Substitutions in a minibinder against a Phytophthora ankyrin repeat domain

The target is an ankyrin repeat-containing domain from Phytophthora cactorum.

Target sequence: MYMCYLASPAAFDALDAAAVNGHLDVGRYIVPHVKDKKYVHGTKAAGILAHAISAGHMGIVEYLFGQDSSWWDLAEAFIAAVAVEQHTLADRIFEAYRREDKEAFLVEVAGHEGNLQAVKYLYYNGQNNSELISDAFVSAANYSHIATMEFLYDTKRVSRGTFDEAMMDVATWRRP

Starting minibinder, the first reference: SLEERAKKFLKTLEDIVEKHPIPKAKRQLSKFLRFLEKAKKSKDKEKIIAELNGHKYAIKVLKKSLQ

Here is the predicted structure of the unmutated complex.
């Protein structure tokens, strides 16, 4: 069984290059040759969709996104989509994530690099109840995303108990 | 050391994925592996410490979601 799930590192490197350079035909060739798409790994391959989005190659973006969404880091892809102002795509990525996980997407996004614009996008598009904002604040604090912490705190929706817990977590976990 | 903490978190994630081979566990392992590659090249130790602590939190959340 193990041998059926081996994916060539070279295959994923080639797929990433195709995504970055917009070579849809190459991507269409590589993807079917991954033996069991159910087990496409959480390796560096998870970032390929985000790379394609950032590069602006919408043909291969649509192809890759049409695969099993569990292959991709959807928070990273969402951040990329917001950064390039592809808001319809960002909304589709958000909906794909919601099908997989009850955990709030804002919380996942708040833990990624370069998240501020995506956090604002989610906030202004309805992802803004106090529990959600408080949990996102904890995530941003643990990752030391200061600007995002400041934005979330300024919404006035972070509870006092959550703030105290986040500050204790940061103080405890940042010790050398 | 940071290296010792990173090895421990990697082992924890590998064990979680072995027991629970589902997409969200595999995604968390992937994020950590990509972090480790970045950490090997980084000169910004404070940023690496912060990201490692963020991953510790993410592992905690993952464990709770698997209950």
């Amino acid at each position: 069984m193990y041998m059926c799930y081996l994916a060539s590192p070279a295959a994923f490197d080639a797929l990433d290059a195709a995504a970055v350079n917009g070579h849809l035909d190459v991507g269409r060739y590589i993807v079917p040759h991954v033996k069991d798409k159910k087990y496409v790994h959480g390796t560096k391959a998870a970032g390929i969709l985000a790379h394609a989005i950032s590069a602006g190659h919408m043909g291969i973006v649509e192809y890759l996104f049409g695969q099993d969404s569990s292959w991709w880091d959807l928070a990273e892809a969402f951040i990329a989509a917001v950064a390039v102002e592809q808001h319809t795509l960002a909304d589709r990525i958000f909906e794909a994530y919601r099908r997989e996980d009850k955990e709030a997407f804002l919380v996942e996004v708040a833990g990624h690099e370069g998240n501020l614009q995506a956090v604002k996008y989610l906030y202004y598009n309805g992802q803004n109840n106090s529990e959600l904002i408080s949990d996102a604040f904890v995530s941003a604090a643990n990752y030391s995303h200061i600007a995002t912490m400041e934005f979330l705190y300024d919404t006035k929706r972070v509870s006092r108990g959550t703030f105290d817990e986040a500050m204790m977590d940061v103080a405890t976990w940042r010790r050398p | 050391s940071l290296e010792e903490r990173a090895k421990k978190f990697l082992k924890t994630l590998e064990d979680i994925v072995e027991k629970h081979p589902i997409p969200k566990a595999k995604r968390q392992l992937s994020k950590f592996l990509r972090f480790l590659e970045k950490a090997k090249k980084s000169k910004d130790k404070e940023k690496i410490i912060a990201e490692l602590n963020g991953h510790k939190y993410a592992i905690k959340v993952l464990k709770k979601s698997l209950q």

Every structure and outcome here comes from computational prediction, and none has been measured in an experiment.

The first candidate carries P23H/R34N, both in the binder's second helix. P23 rests against target S70, while R34 lies along target K44 and forms salt bridges with target D73 and E76. The candidate ranks worse, and the reference stays. The model cannot place it reliably, so its contacts are unknown. Asparagine is short and neutral and could not keep the salt bridges, but either substitution could be responsible.

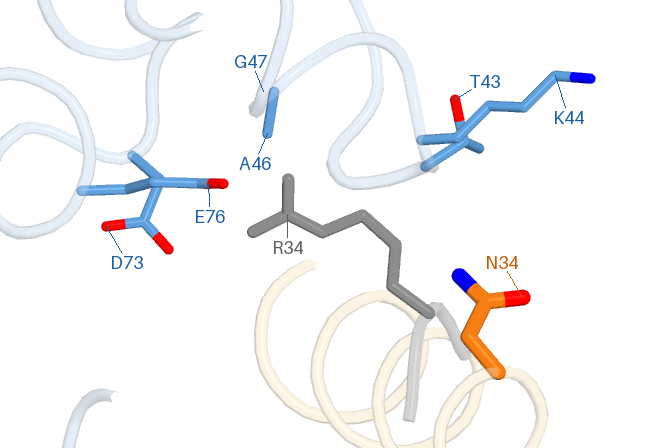
R34N laid onto the reference pose, with the old side chain gray, the new one orange, and target T43, K44, A46, G47, D73 and E76 blue. Dashes in these pictures mark polar contacts in a single prediction; the text counts only contacts that most of the models share.

K8E reverses a charge in the binder's first helix, where K8 has no consistent contact with the target. The ranking is essentially unchanged, and the substitution is not kept. The candidate's placement is uncertain, though a neutral result fits a side chain that lies away from the interface.

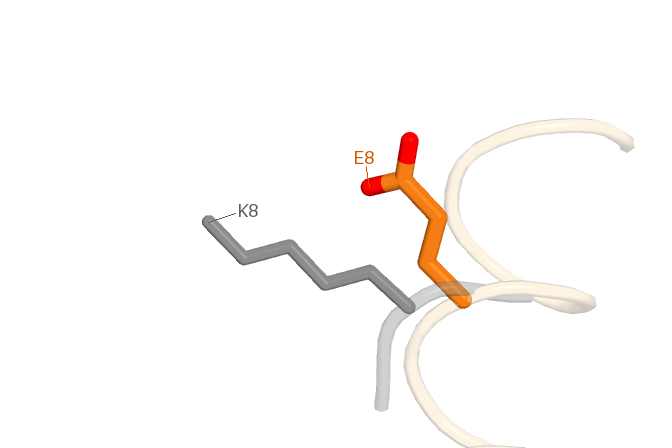
K8E, with no target residue near enough to be drawn.

R5K/A58P alters the binder's first and third helices, where R5 grazes target W173 and A58 just reaches target Y143. This pair is predicted to bind more weakly and is dropped. No dependable pose emerges. Proline lacks the backbone NH that a helix needs for hydrogen bonding and may distort the third helix, but its effect cannot be separated from that of R5K.

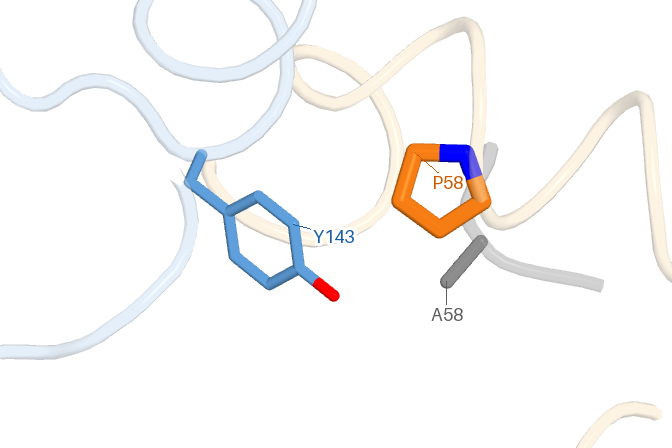
A58P laid onto the reference pose, beside target Y143.

G54M adds a side chain in the third helix, where the backbone of binder G54 hydrogen bonds to the backbone of target N142 and to target Y143. It ranks worse, so glycine stays. The new complex is too uncertain to read. A plausible explanation is that backbones approaching this closely leave little room for methionine.

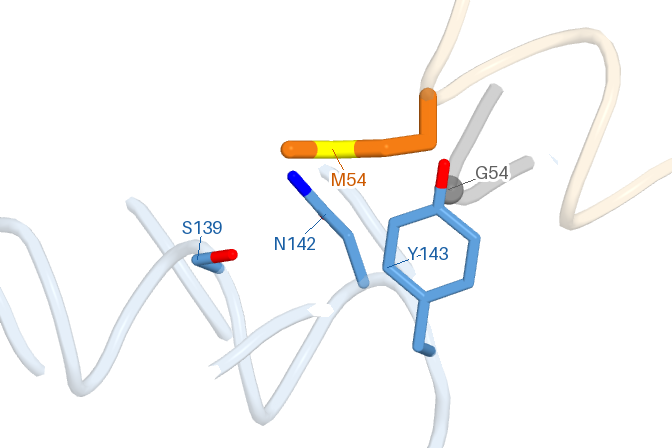
G54M with target S139, N142 and Y143.

I49V shortens a third-helix residue that brushes target R174. Predicted binding is about the same, and the starting design remains the reference. Valine makes no lasting contact, while elsewhere binder L29 and L33 settle against target G42 and T43, respectively, and binder E37 forms a salt bridge with target K44. Extra contacts in a model do not necessarily bring a better ranking.

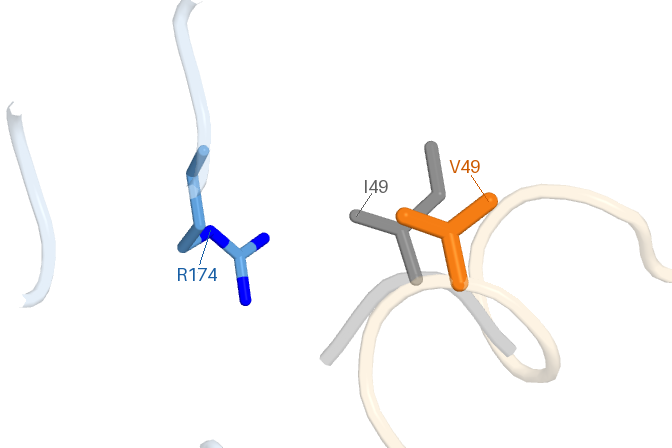
I49V beside target R174.

In the second helix, K31R replaces a lysine that leans on target H112. The candidate is predicted to bind more tightly and becomes the reference. R31 lies against target H112 and Y143, hydrogen bonds to both, and also bonds to the backbone of target G111. The charge is unchanged, so the gain probably comes from arginine's flat guanidinium group, which can donate hydrogen bonds in several directions while resting against aromatic rings.

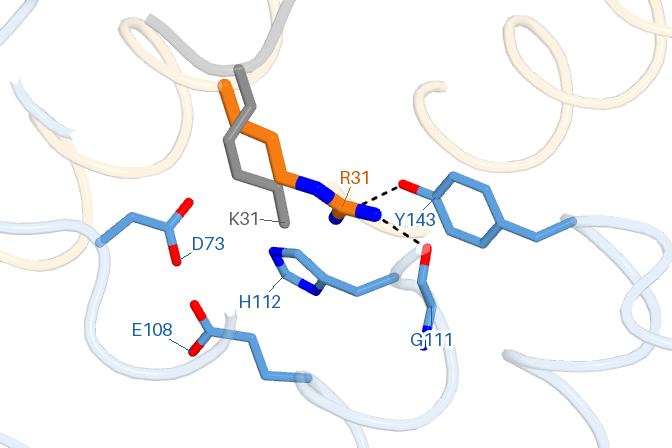
K31R with target D73, E108, G111, H112 and Y143.

R31L puts a hydrophobic side chain in place of the arginine that engages target G111, H112 and Y143. It ranks far worse, and R31 is retained. The model finds no convincing arrangement for the complex. Leucine has neither the reach and charge of lysine and arginine nor any side-chain donors, which suggests that this site rewards a long, basic hydrogen bond donor.

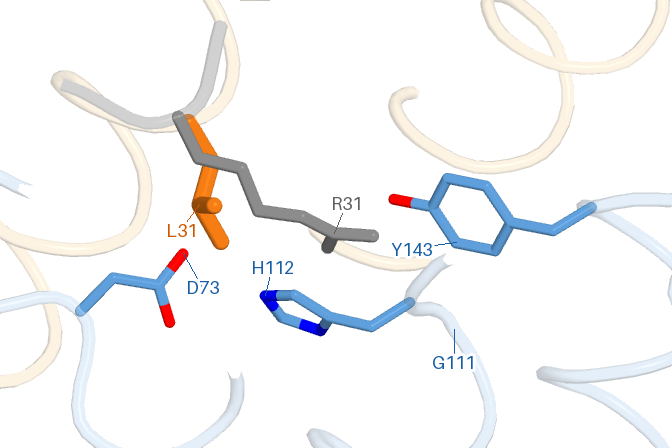
R31L with target D73, G111, H112 and Y143.

R5Y changes a first-helix arginine that has no persistent target contact in the current reference. This candidate ranks better and takes over as the reference, carrying K31R with it. Y5 now sits against target W173. Contact between broad aromatic surfaces is a possible source of the gain, and tyrosine has less flexibility to lose on binding than arginine.

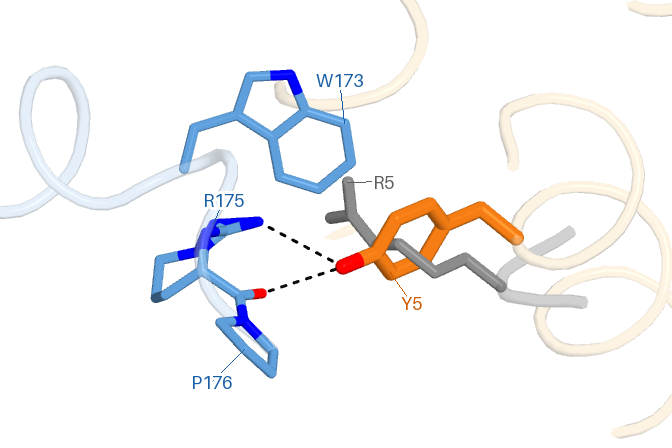
R5Y with target W173, R175 and P176.

K47R exchanges a third-helix lysine that forms a salt bridge with target E113. Tighter binding is predicted, and the substitution joins the reference. R47 keeps the salt bridge and adds hydrogen bonds to the backbone of target Y143 and S144, although binder H55 loses its contact with target Y143. As at binder position 31, arginine seems to help by preserving what lysine does while also reaching backbone carbonyls.

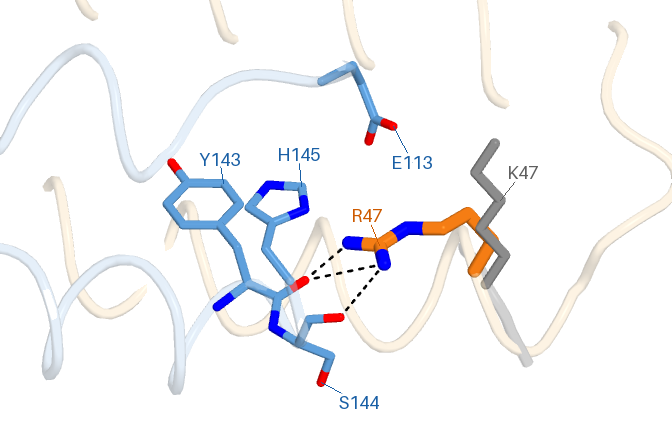
K47R with target E113, Y143, S144 and H145.

R34P replaces the second-helix arginine that pairs with target D73 and E76. The candidate is predicted to bind much more weakly and is set aside. P34 only skims target T43. Other contacts vanish too: the salt bridge from binder R27 to target E100, the packing of binder I49 against target W173, and the hydrogen bond from binder N53 to the backbone of target N142. Losing the charge pairing and disturbing the helix probably both contribute.

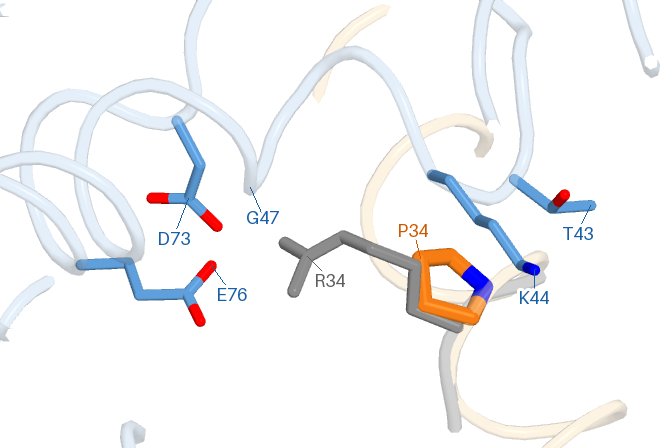
R34P with target T43, K44, G47, D73 and E76.

Y5M returns to the first helix. Binder Y5, modelled earlier against target W173, shows no stable contact in this reference. Methionine ranks worse, so tyrosine is kept. Yet M5 does lie against target W173, and the contacts therefore do not explain the result. The position may prefer a rigid ring to a flexible chain, but simply touching the tryptophan appears insufficient.

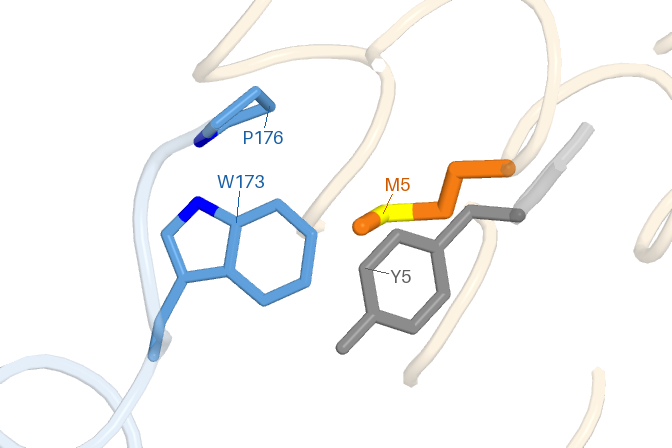
Y5M with target W173 and P176.

Q28N removes a methylene from a second-helix glutamine that lightly touches target Y143. It ranks far worse than the reference, which is retained. N28 has no regular partner on the target, the binder shifts its pose, and binder N53 loses its hydrogen bond to the backbone of target N142. Glutamine may help seat the binder, or asparagine's lower helix propensity may matter; the faint original contact alone does not account for so large an effect.

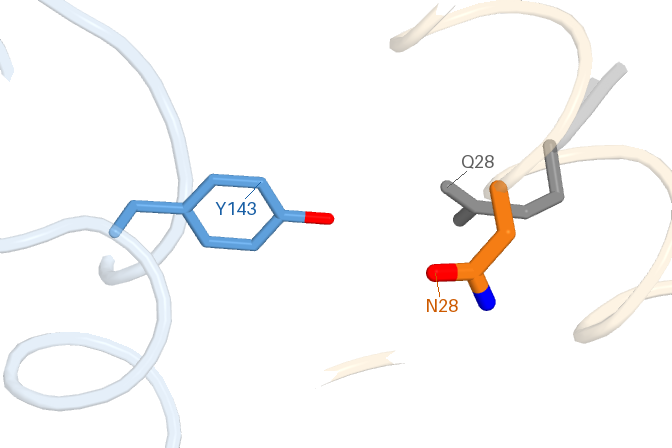
Q28N beside target Y143.

R47M puts a long, neutral side chain where the binder's arginine pairs with target E113 and bonds to the backbone of target Y143 and S144. The prediction is weaker binding, and the reference stands. M47 keeps no steady hold on the target, suggesting that length is of little use here without a charged, hydrogen-bonding tip.

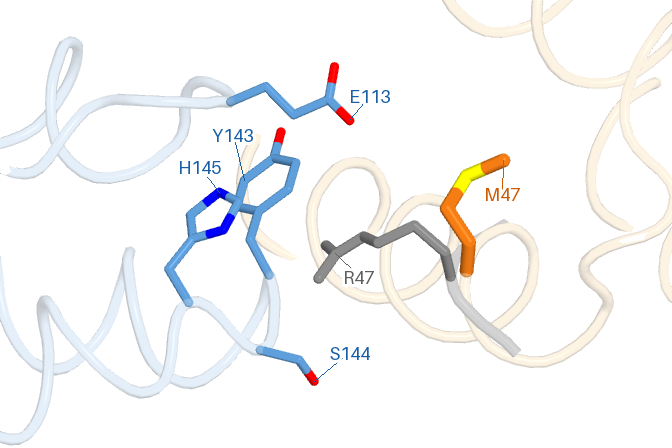
R47M with target E113, Y143, S144 and H145.

R47E swaps the same arginine, with its links to target E113, Y143 and S144, for an acid. This candidate ranks far worse and is discarded. E47 sits close to the similarly charged target E113. Electrostatics offers a consistent reading of the position: a positive residue is favored, a neutral one gives up the attraction, and a negative one adds repulsion.

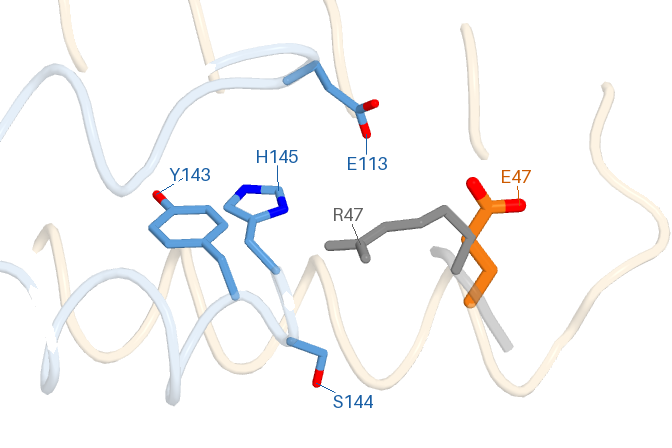
R47E with target E113, Y143, S144 and H145.

K8E/K60R changes two binder lysines: K8 in the first helix, which has no consistent target contact, and K60 in the third, which only just reaches target D169. The pair ranks better, and both substitutions enter the reference. E8 remains without a partner, whereas R60 forms a salt bridge with target D169. K60R is the likelier contributor, perhaps through arginine's longer reach, since K8E alone makes little difference in the starting design. Neither is tested alone in this background, however.

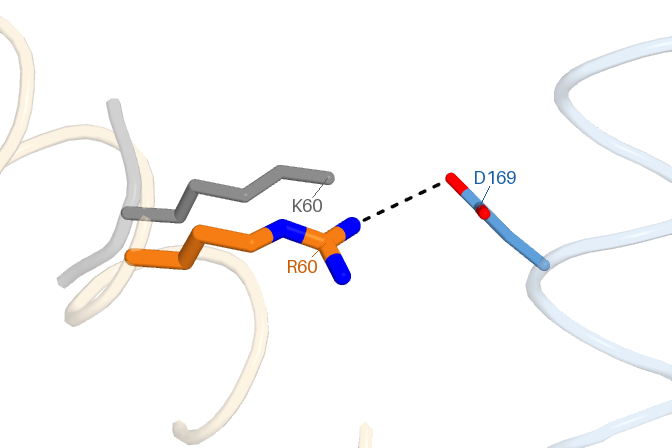
K60R beside target D169.

The best design overall is this last reference, R5Y/K8E/K31R/K47R/K60R. It ranks far better than the starting design, and its interface is predicted with confidence.

Final sequence: SLEEYAKEFLKTLEDIVEKHPIPKAKRQLSRFLRFLEKAKKSKDKERIIAELNGHKYAIRVLKKSLQ

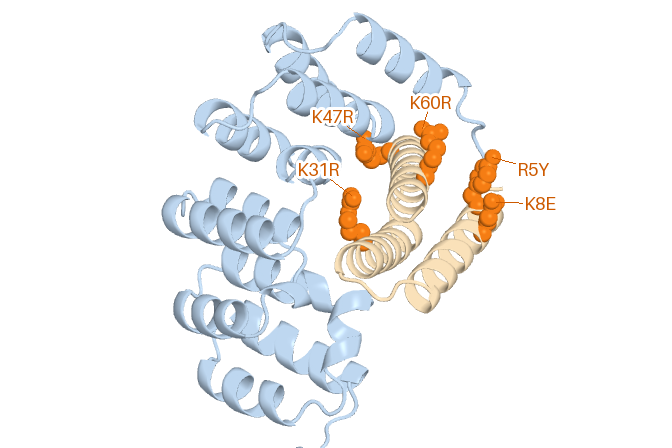
The whole final complex, with the target pale blue, the binder pale orange, and the side chains that differ from the start as orange spheres.

Against this target, the predictions favor a binder that presents arginines from its second and third helices. Binder R31 suits the site formed by target G111, H112 and Y143, and binder R47 suits target E113 and the nearby backbone. At both positions arginine outranks lysine, apparently through added hydrogen bonds. Binder R34 pairs with target D73 and E76, and binder R60 with target D169, though the evidence that these positions need arginine is less direct.

The predictions also favor tyrosine at binder position 5, which in the final model lies against target W173 and P176 and bonds to the backbone of target R174. Glutamine is worth keeping at binder position 28, as is glycine at 54, where the backbone meets target N142 and Y143. Binder N53 and Y57 contact the target around N142 as well, but no alternatives to them are tested. The changes to avoid are hydrophobic replacements for binder R31 or R47, an acid at 47, bulk at 54, shortening to asparagine at 28, methionine in place of tyrosine at 5, and probably proline within the helices that face the target.